Replacements in a minibinder against a deazaflavin-dependent oxidoreductase

The target, a nitroreductase-family enzyme from Haloactinopolyspora alba: MTPNQQADERGARRPGTPGAFSRWMQRTMNARMIRKVRRGRGEFMGMDVLVLRTVGRRSGQGRETPLAWFDEGSDARLVVASGGGSRNPAWHANLMAHPDQVSIELPGGDVTSVTPQQLDGAEREHAWQRIATAQPRIAKYQSKSERQYPVVRLTPR

The 80-residue starting binder: DNAEFRDFLEEAGISRKEAKKAAYRFAYLIENSDDEDDGEVFAKFKRRFRGLFSGDQLNKFLQFLVDYYLNDGDFFFFDD

The predicted pose of the binder on its target:
């Protein structure tokens, strides 16, 4: 899908830019999932969910995003910047711009500061294999995407 | 690009307009079902749309919506 855009003059959008439906759907579903995590219910369809807290890349305002996360056998957690079509999601840009202001909220738990590390090379490939094993459909979407999804390790600080 | 989702809808004989309506209704159920577990919300969705989808197609459609949501909500298919 090639949402386009700038330029709302003709209803066209720049490729990789979410339109009104995508934004509304995200807001609606995110709000519910954040409330569920805060009530201690951090699972959705067998997926573990956390609330990622970042600061907006340009605005500096706090942002909250519910994300599926994947275990790698330590206290660090993996998240994948899938979605957003041809562009990385906003939470990834926020996290990369302000890596010292990242925290996670776990179900019924405290907010914990984390140090994000975007993985590359062999380390990324090993993490990706764990992720793809846990959720085979994400590998399917990756195979159809023109961008390689960033994989980020979130380590408690 | 959501080519797999597009192929699925074509095979199921479901128009983009019908799929968008179902997706809007799913979000509405999500918004109005804070205290229900996910299985109950999904069951309501399935009962509402069993006339549009076969049982297997309905499960697949819901799985696409869920996967898109958990991976940062890539719903661009419905935006243009």
């Amino acid at each position: 899908m090639t949402p386009n855009q700038q330029a709302d003059e003709r209803g066209a959008r720049r490729p990789g830019t979410p339109g009104a439906f995508s934004r509304w759907m995200q807001r609606t579903m995110n709000a519910r999932m954040i409330r569920k995590v805060r009530r201690g219910r951090g699972e959705f369809m067998g997926m573990d969910v956390l609330v990622l807290r970042t600061v907006g890349r340009r605005s500096g305002q706090g942002r909250e995003t519910p994300l599926a996360w994947f275990d790698e056998g330590s206290d660090a957690r993996l998240v994948v910047a899938s979605g957003g079509g041809s562009r990385n999601p906003a939470w990834h840009a926020n996290l990369m711009a302000h890596p010292d202001q990242v925290s996670i909220e776990l179900p019924g738990g405290d907010v914990t500061s984390v140090t994000p590390q975007q993985l590359d090379g062999a380390e990324r490939e090993h993490a990706w294999q764990r992720i793809a094993t846990a959720q085979p459909r994400i590998a399917k979407y990756q195979s159809k995407s023109e961008r390689q999804y960033p994989v980020v390790r979130l380590t408690p600080r | 690009d959501n080519a797999e989702f597009r192929d699925f809808l074509e095979e199921a004989g479901i128009s983009r307009k019908e799929a968008k309506k179902a997706a809007y209704r799913f979000a509405y159920l999500i918004e109005n079902s804070d205290d229900e577990d996910d299985g109950e919300v999904f069951a309501k969705f399935k009962r509402r749309f069993r006339g549009l989808f076969s049982g297997d197609q309905l499960n697949k459609f819901l799985q696409f919506l869920v996967d898109y949501y958990l991976n940062d909500g890539d719903f661009f298919f419905f935006d243009d």

The site centred on a target helix bearing F21, W24, M25 and M29, with F44 and M45 on a nearby loop. Basic target residues lay on the flanks, R32, R35, K36 and R39 in one group and R137, K140 and K144 in another. All structures were computed, and every effect reported here rests on a predicted interface score, not a measurement. Each design was built from the incumbent, the best so far, and compared with it.

The first design, Y69L with N71T, was level by the score, so the starting binder stayed. Leucine gave up tyrosine's hydrogen bond to the backbone of target M29 but packed on target M25, Q26 and M29. Threonine lost target S82, kept the backbone bond to G83 and reached Y141.

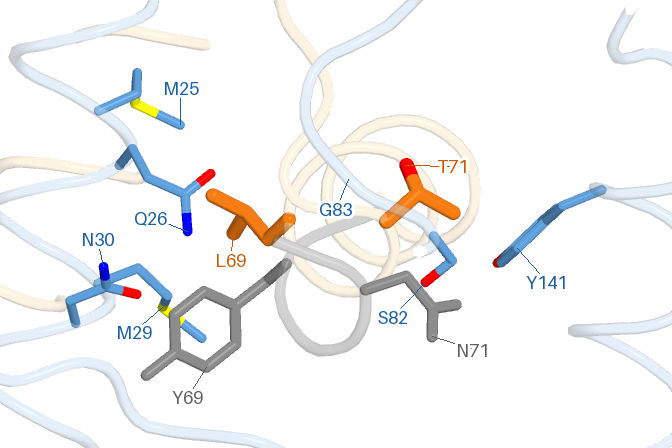
Y69L and N71T near target M29, S82 and Y141, with old side chains gray, new ones orange and target residues blue. Dashes in these pictures mark polar contacts in a single prediction; the text goes by what most predictions agree on, which may be fewer bonds.

F75Y with D79M was inferior by the score and could not be placed reliably. Binder F75 had rested on target F21, S22 and M25, while D79 had hydrogen-bonded to the target backbone at G19, F21 and S22. Methionine's side chain cannot replace those bonds, though the added hydroxyl at 75 may also have mattered.

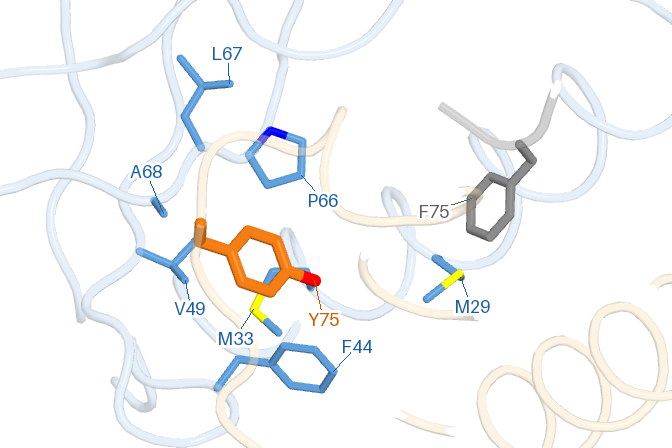
F75Y laid onto the earlier pose, with target M29, M33 and F44.

I30L with V66A was far superior by the score and became the incumbent. Leucine kept target R32 but left M29, and alanine kept target F44 but left M45. The pose shifted, and binder D7 gained a salt bridge to target K144. Less bulk at 66 may have let the binder settle differently, but neither replacement was tested alone.

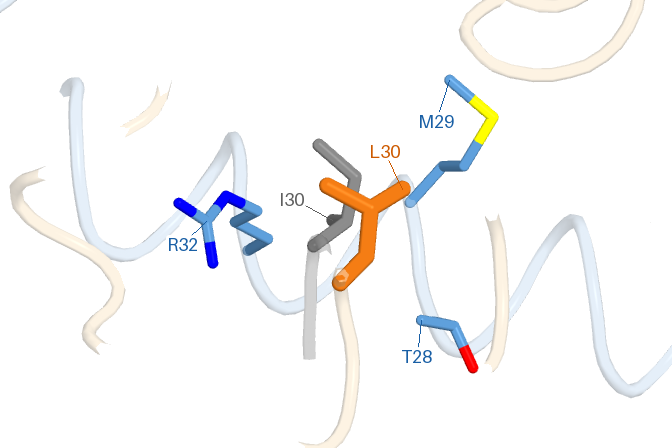
I30L beside target T28, M29 and R32.

Combining D1E, A66S, Y68D and L70E gave a far inferior design with no dependable pose. Binder A66 and L70 had both packed on target F44, and Y68 on target G83 and G84. Polar or charged groups at these packing positions probably cost too much to bury; D1 had only grazed the target.

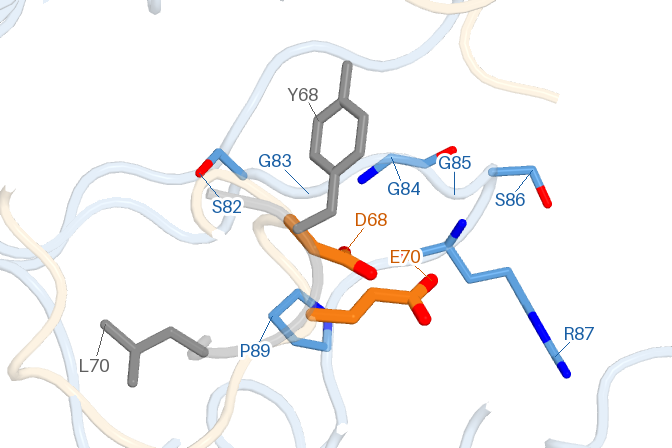
L70E and Y68D laid onto the earlier pose, near target S82, G83 and G84.

L65Y with F78Y was far inferior by the score. The larger residue at 65 pressed on target M25 and M29, which leucine had merely brushed, while position 78 lost its hold on target F21. The salt bridge from binder E4 to target K144 also went. Crowding at 65 or an unwelcome hydroxyl at 78 could be responsible.

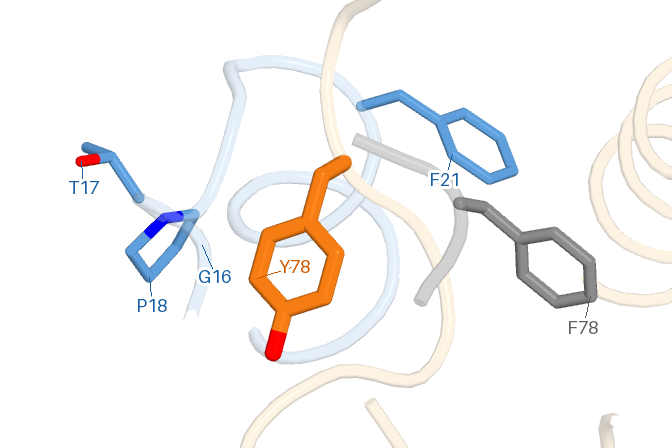
F78Y with target P18 and F21.

The score put A27L with F64W far below the incumbent, and no trustworthy pose emerged. Binder A27 had sat against target W24 and M25, and F64 against target Y141. Both replacements added bulk at existing contacts, so one or both may have been too large.

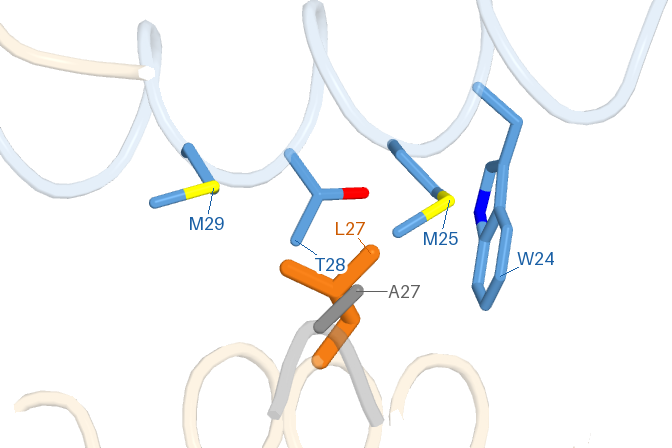
A27L among target W24, M25, T28 and M29.

D1S with L62A came out inferior. Position 1 was marginal to the interface either way, but alanine lost the leucine's packing on target M45. That loss seemed the likelier cause, although salt bridges to target K144 and R35 also disappeared.

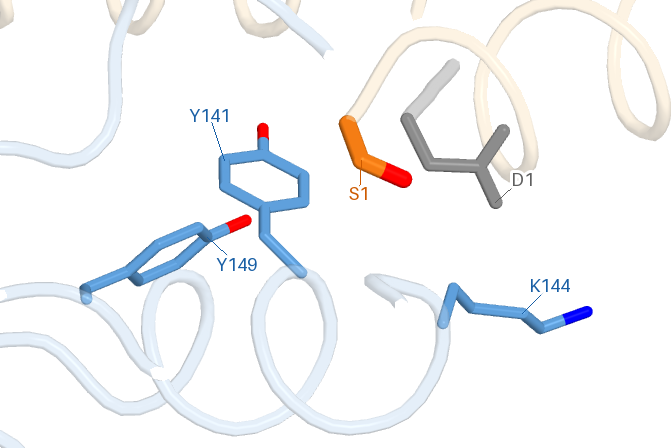
D1S near target Y141, K144 and Y149, with the old binder laid onto the new pose.

E4D, A23T, L62A and F76S together were inferior by the score. The shorter acid at 4 lost its salt bridges to target K140 and K144, though binder E11 took them up. Threonine added target M25, and serine traded packing on target G16 and T17 for a backbone bond to S22. A62 again made little contact with target M45, strengthening the suspicion against it.

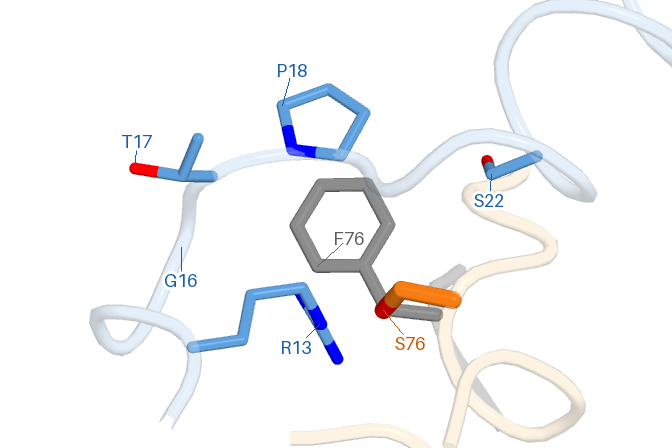
F76S with target G16, T17 and S22.

Y24D with D80E proved far inferior, leaving the binder's placement uncertain. The tyrosine had packed on target F21 and W24, whereas D80 had hardly met target R13. A small charged group is a poor partner for aromatic rings, so Y24D was the more plausible cause.

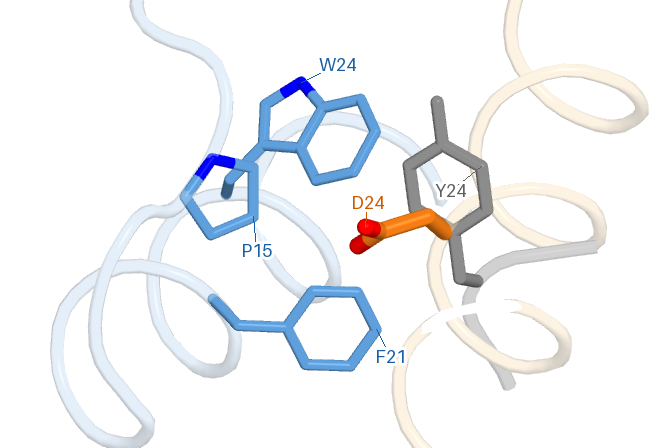
Y24D beside target F21 and W24.

E31D with Y69F was superior by the score and took over as incumbent. Position 31 exchanged a hydrogen bond to target W24 for packing on T28 and a salt bridge to R35. Phenylalanine kept target M25 and M29 while leaving the polar S22 and Q26. A plain ring suits methionines, but either replacement could have supplied the gain.

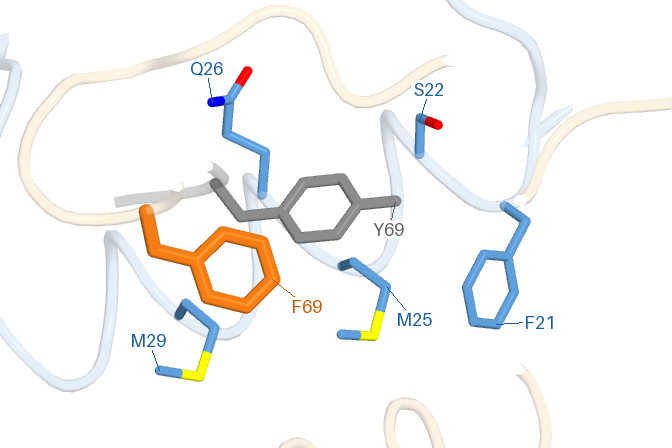
Y69F with target S22, M25, Q26 and M29.

N71Y with F76A tied with the incumbent and was not kept. Tyrosine packed on target M47, A68, F70 and I138, where asparagine had made only glancing contacts. Alanine lost packing on target G16 to P18 and made a backbone bond to S22. Gain and loss may have cancelled, or both may have mattered little.

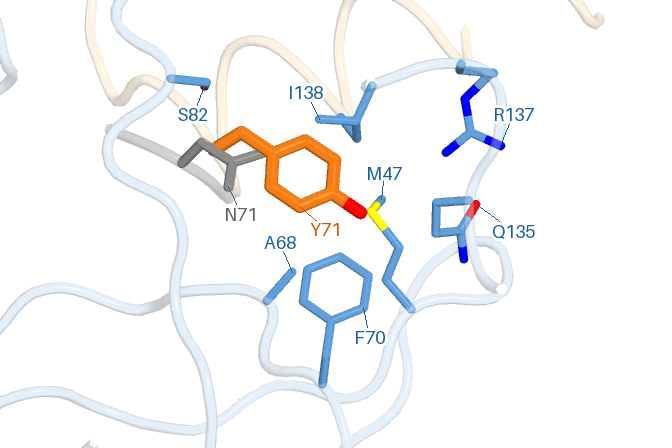
N71Y among target M47, A68, F70 and I138.

By the score, A27S with A66M was inferior. Serine kept target W24 but lost M25, and methionine moved from target F44 toward M29 while keeping M45. Binder D38 lost target F44, and binder F42 lost target M45, as though the longer side chain had wedged them away.

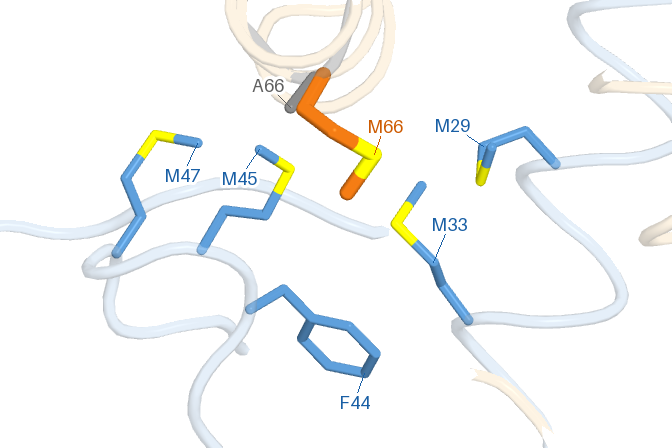
A66M with target M29, F44 and M45.

E4P with F76E left the score essentially unchanged, and the incumbent stood. Proline gave up the salt bridges to target K140 and K144 but still packed on Y141 and K144. Glutamate hydrogen-bonded to the backbone of target G16. Neither the acid at 4 nor the ring at 76 appeared essential.

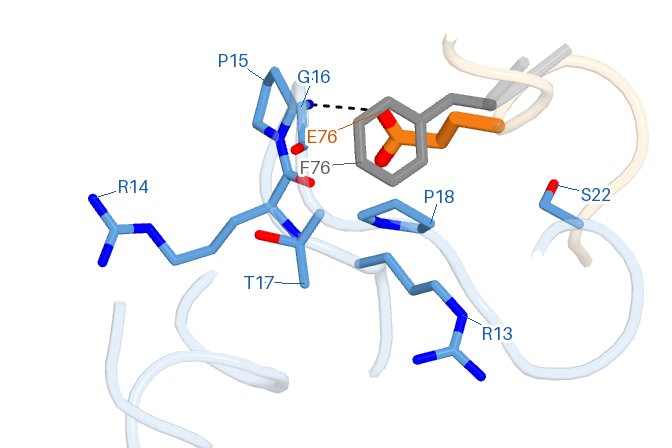
F76E near target G16, T17 and P18.

D31G, D34P, D72G and F76A together were superior and formed the new incumbent. G31 lost the salt bridge to target R35, P34 the backbone bond to target R32, and G72 the packing on target T65 and W91. A76 retained target G16 and T17. Elsewhere, binder E4 bonded to target Y149 and binder E11 paired with target K140. The mostly diminished local contacts did not explain the gain; altered backbone preferences may have contributed.

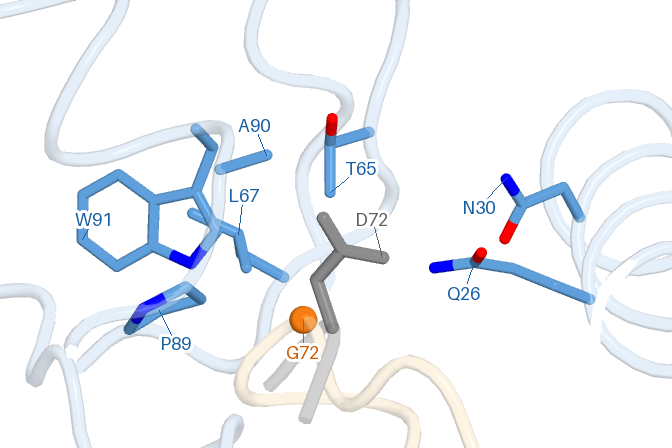
D72G with target T65, P89 and W91.

D38T with D79P was inferior by the score. Threonine reached target M33 and kept F44 but forfeited the salt bridges to R32 and K36. Proline lost the whole hydrogen-bond network around target G19 to S22. Both aspartates had polar roles that their replacements did not fill, so the cost could not be assigned to one.

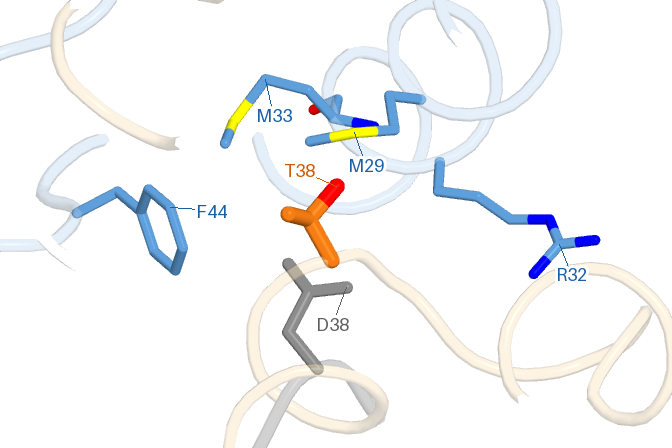
D38T near target R32, M33 and F44, with the old binder laid onto the new pose.

D7S with N71Q scored on a par with the incumbent, which remained. Serine still touched target K144, without the salt bridge. Glutamine preserved the hydrogen bonds to target S82 and W91 but not the one to G83. Position 71 had thus held threonine, tyrosine and glutamine without a net change.

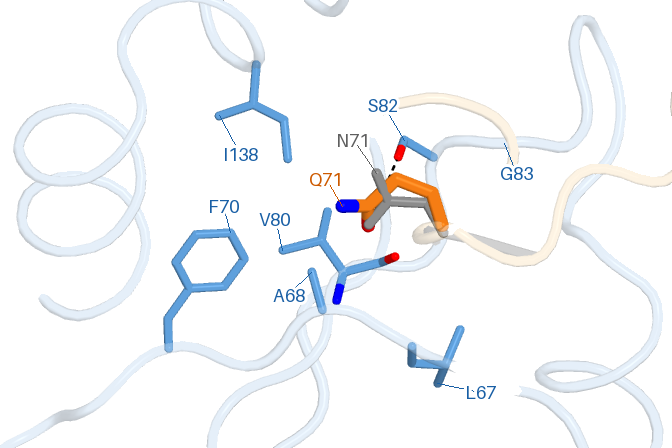
N71Q near target V80, S82 and G83.

L30W, P34Y, D35Y and Y68T also made no clear difference and were dropped. Tryptophan spread across target M29, R32, K36 and F44, while Y34 found no stable partner. Y35 lost the salt bridges to target R35 and R39, and T68 scarcely reached target G83. The added packing may have offset the lost polar contacts.

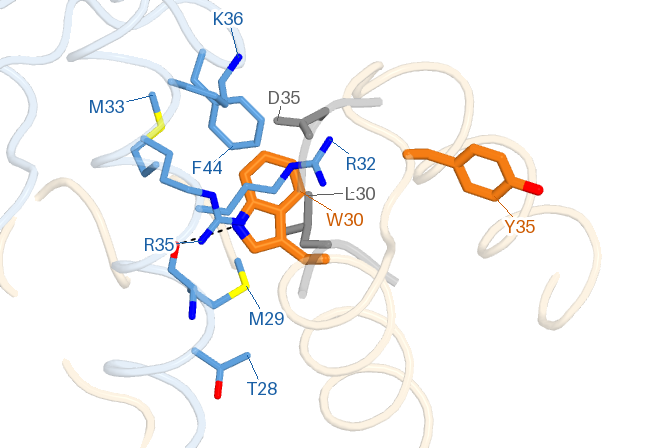
L30W and D35Y with target M29, R32, R35 and F44.

The score rated F42G with Q63L inferior. Glycine removed the ring that had packed on target F44 and M45, and probably weakened its own helix too. Leucine still lay against target M45 and R137 but could not make glutamine's hydrogen bond to the M45 backbone.

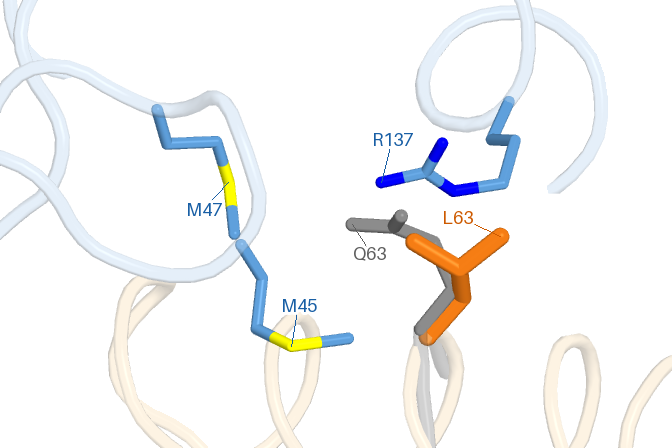
Q63L with target M45, M47 and R137.

A27V with Y68M was superior by the score and became the incumbent. Valine kept target W24, M25 and M29 and added T28, while binder Y28 gained target W24. Methionine left target G83 and G84 to pack on Y141. Valine perhaps filled a space too tight for leucine, though every replacement at 27 had a companion.

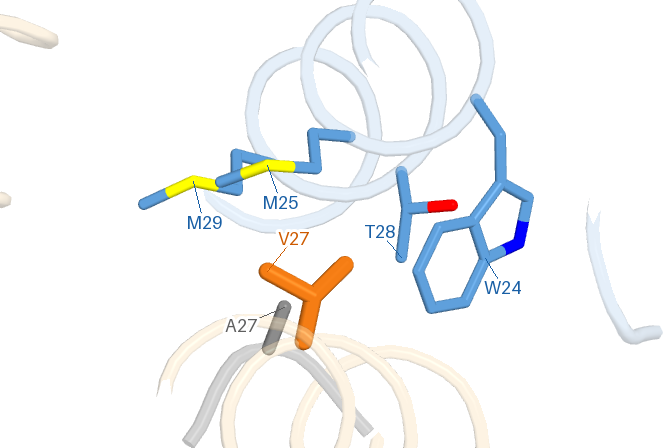
A27V among target W24, M25, T28 and M29.

That design was the overall best, far superior to the start by the score and with a confidently predicted interface. It carried A27V, I30L, E31G, D34P, V66A, Y68M, Y69F, D72G and F76A.

Its sequence: DNAEFRDFLEEAGISRKEAKKAAYRFVYLLGNSPDEDDGEVFAKFKRRFRGLFSGDQLNKFLQFLADMFLNGGDFAFFDD

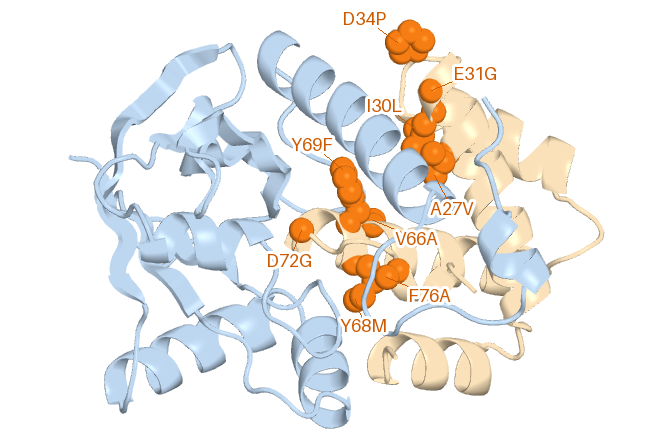
The final complex, target pale blue and binder pale orange, with side chains that differ from the start as orange spheres.

Overall, the predictions favored hydrophobic cover of target F21, W24, M25 and M29, using aromatic residues at binder 24, 69, 75 and 78 and a modest nonpolar one at 27. Around target F44 and M45, they favored binder F42, L62 and L70 with a small alanine at 66. Target Y141 was met by binder F64 and M68.

The favored polar contacts were binder D79 at target G19 to S22, binder Q63 at the target M45 backbone, and binder D38 at target R32 and K36. Binder 4, 7, 71 and 76 appeared more forgiving. Since replacements always came in groups, these preferences remain inferences. The predictions argued against charge at binder 24 or 70, stripping the side chains at 42 or 62, replacing D79, and too much bulk at 27 or 64 to 66.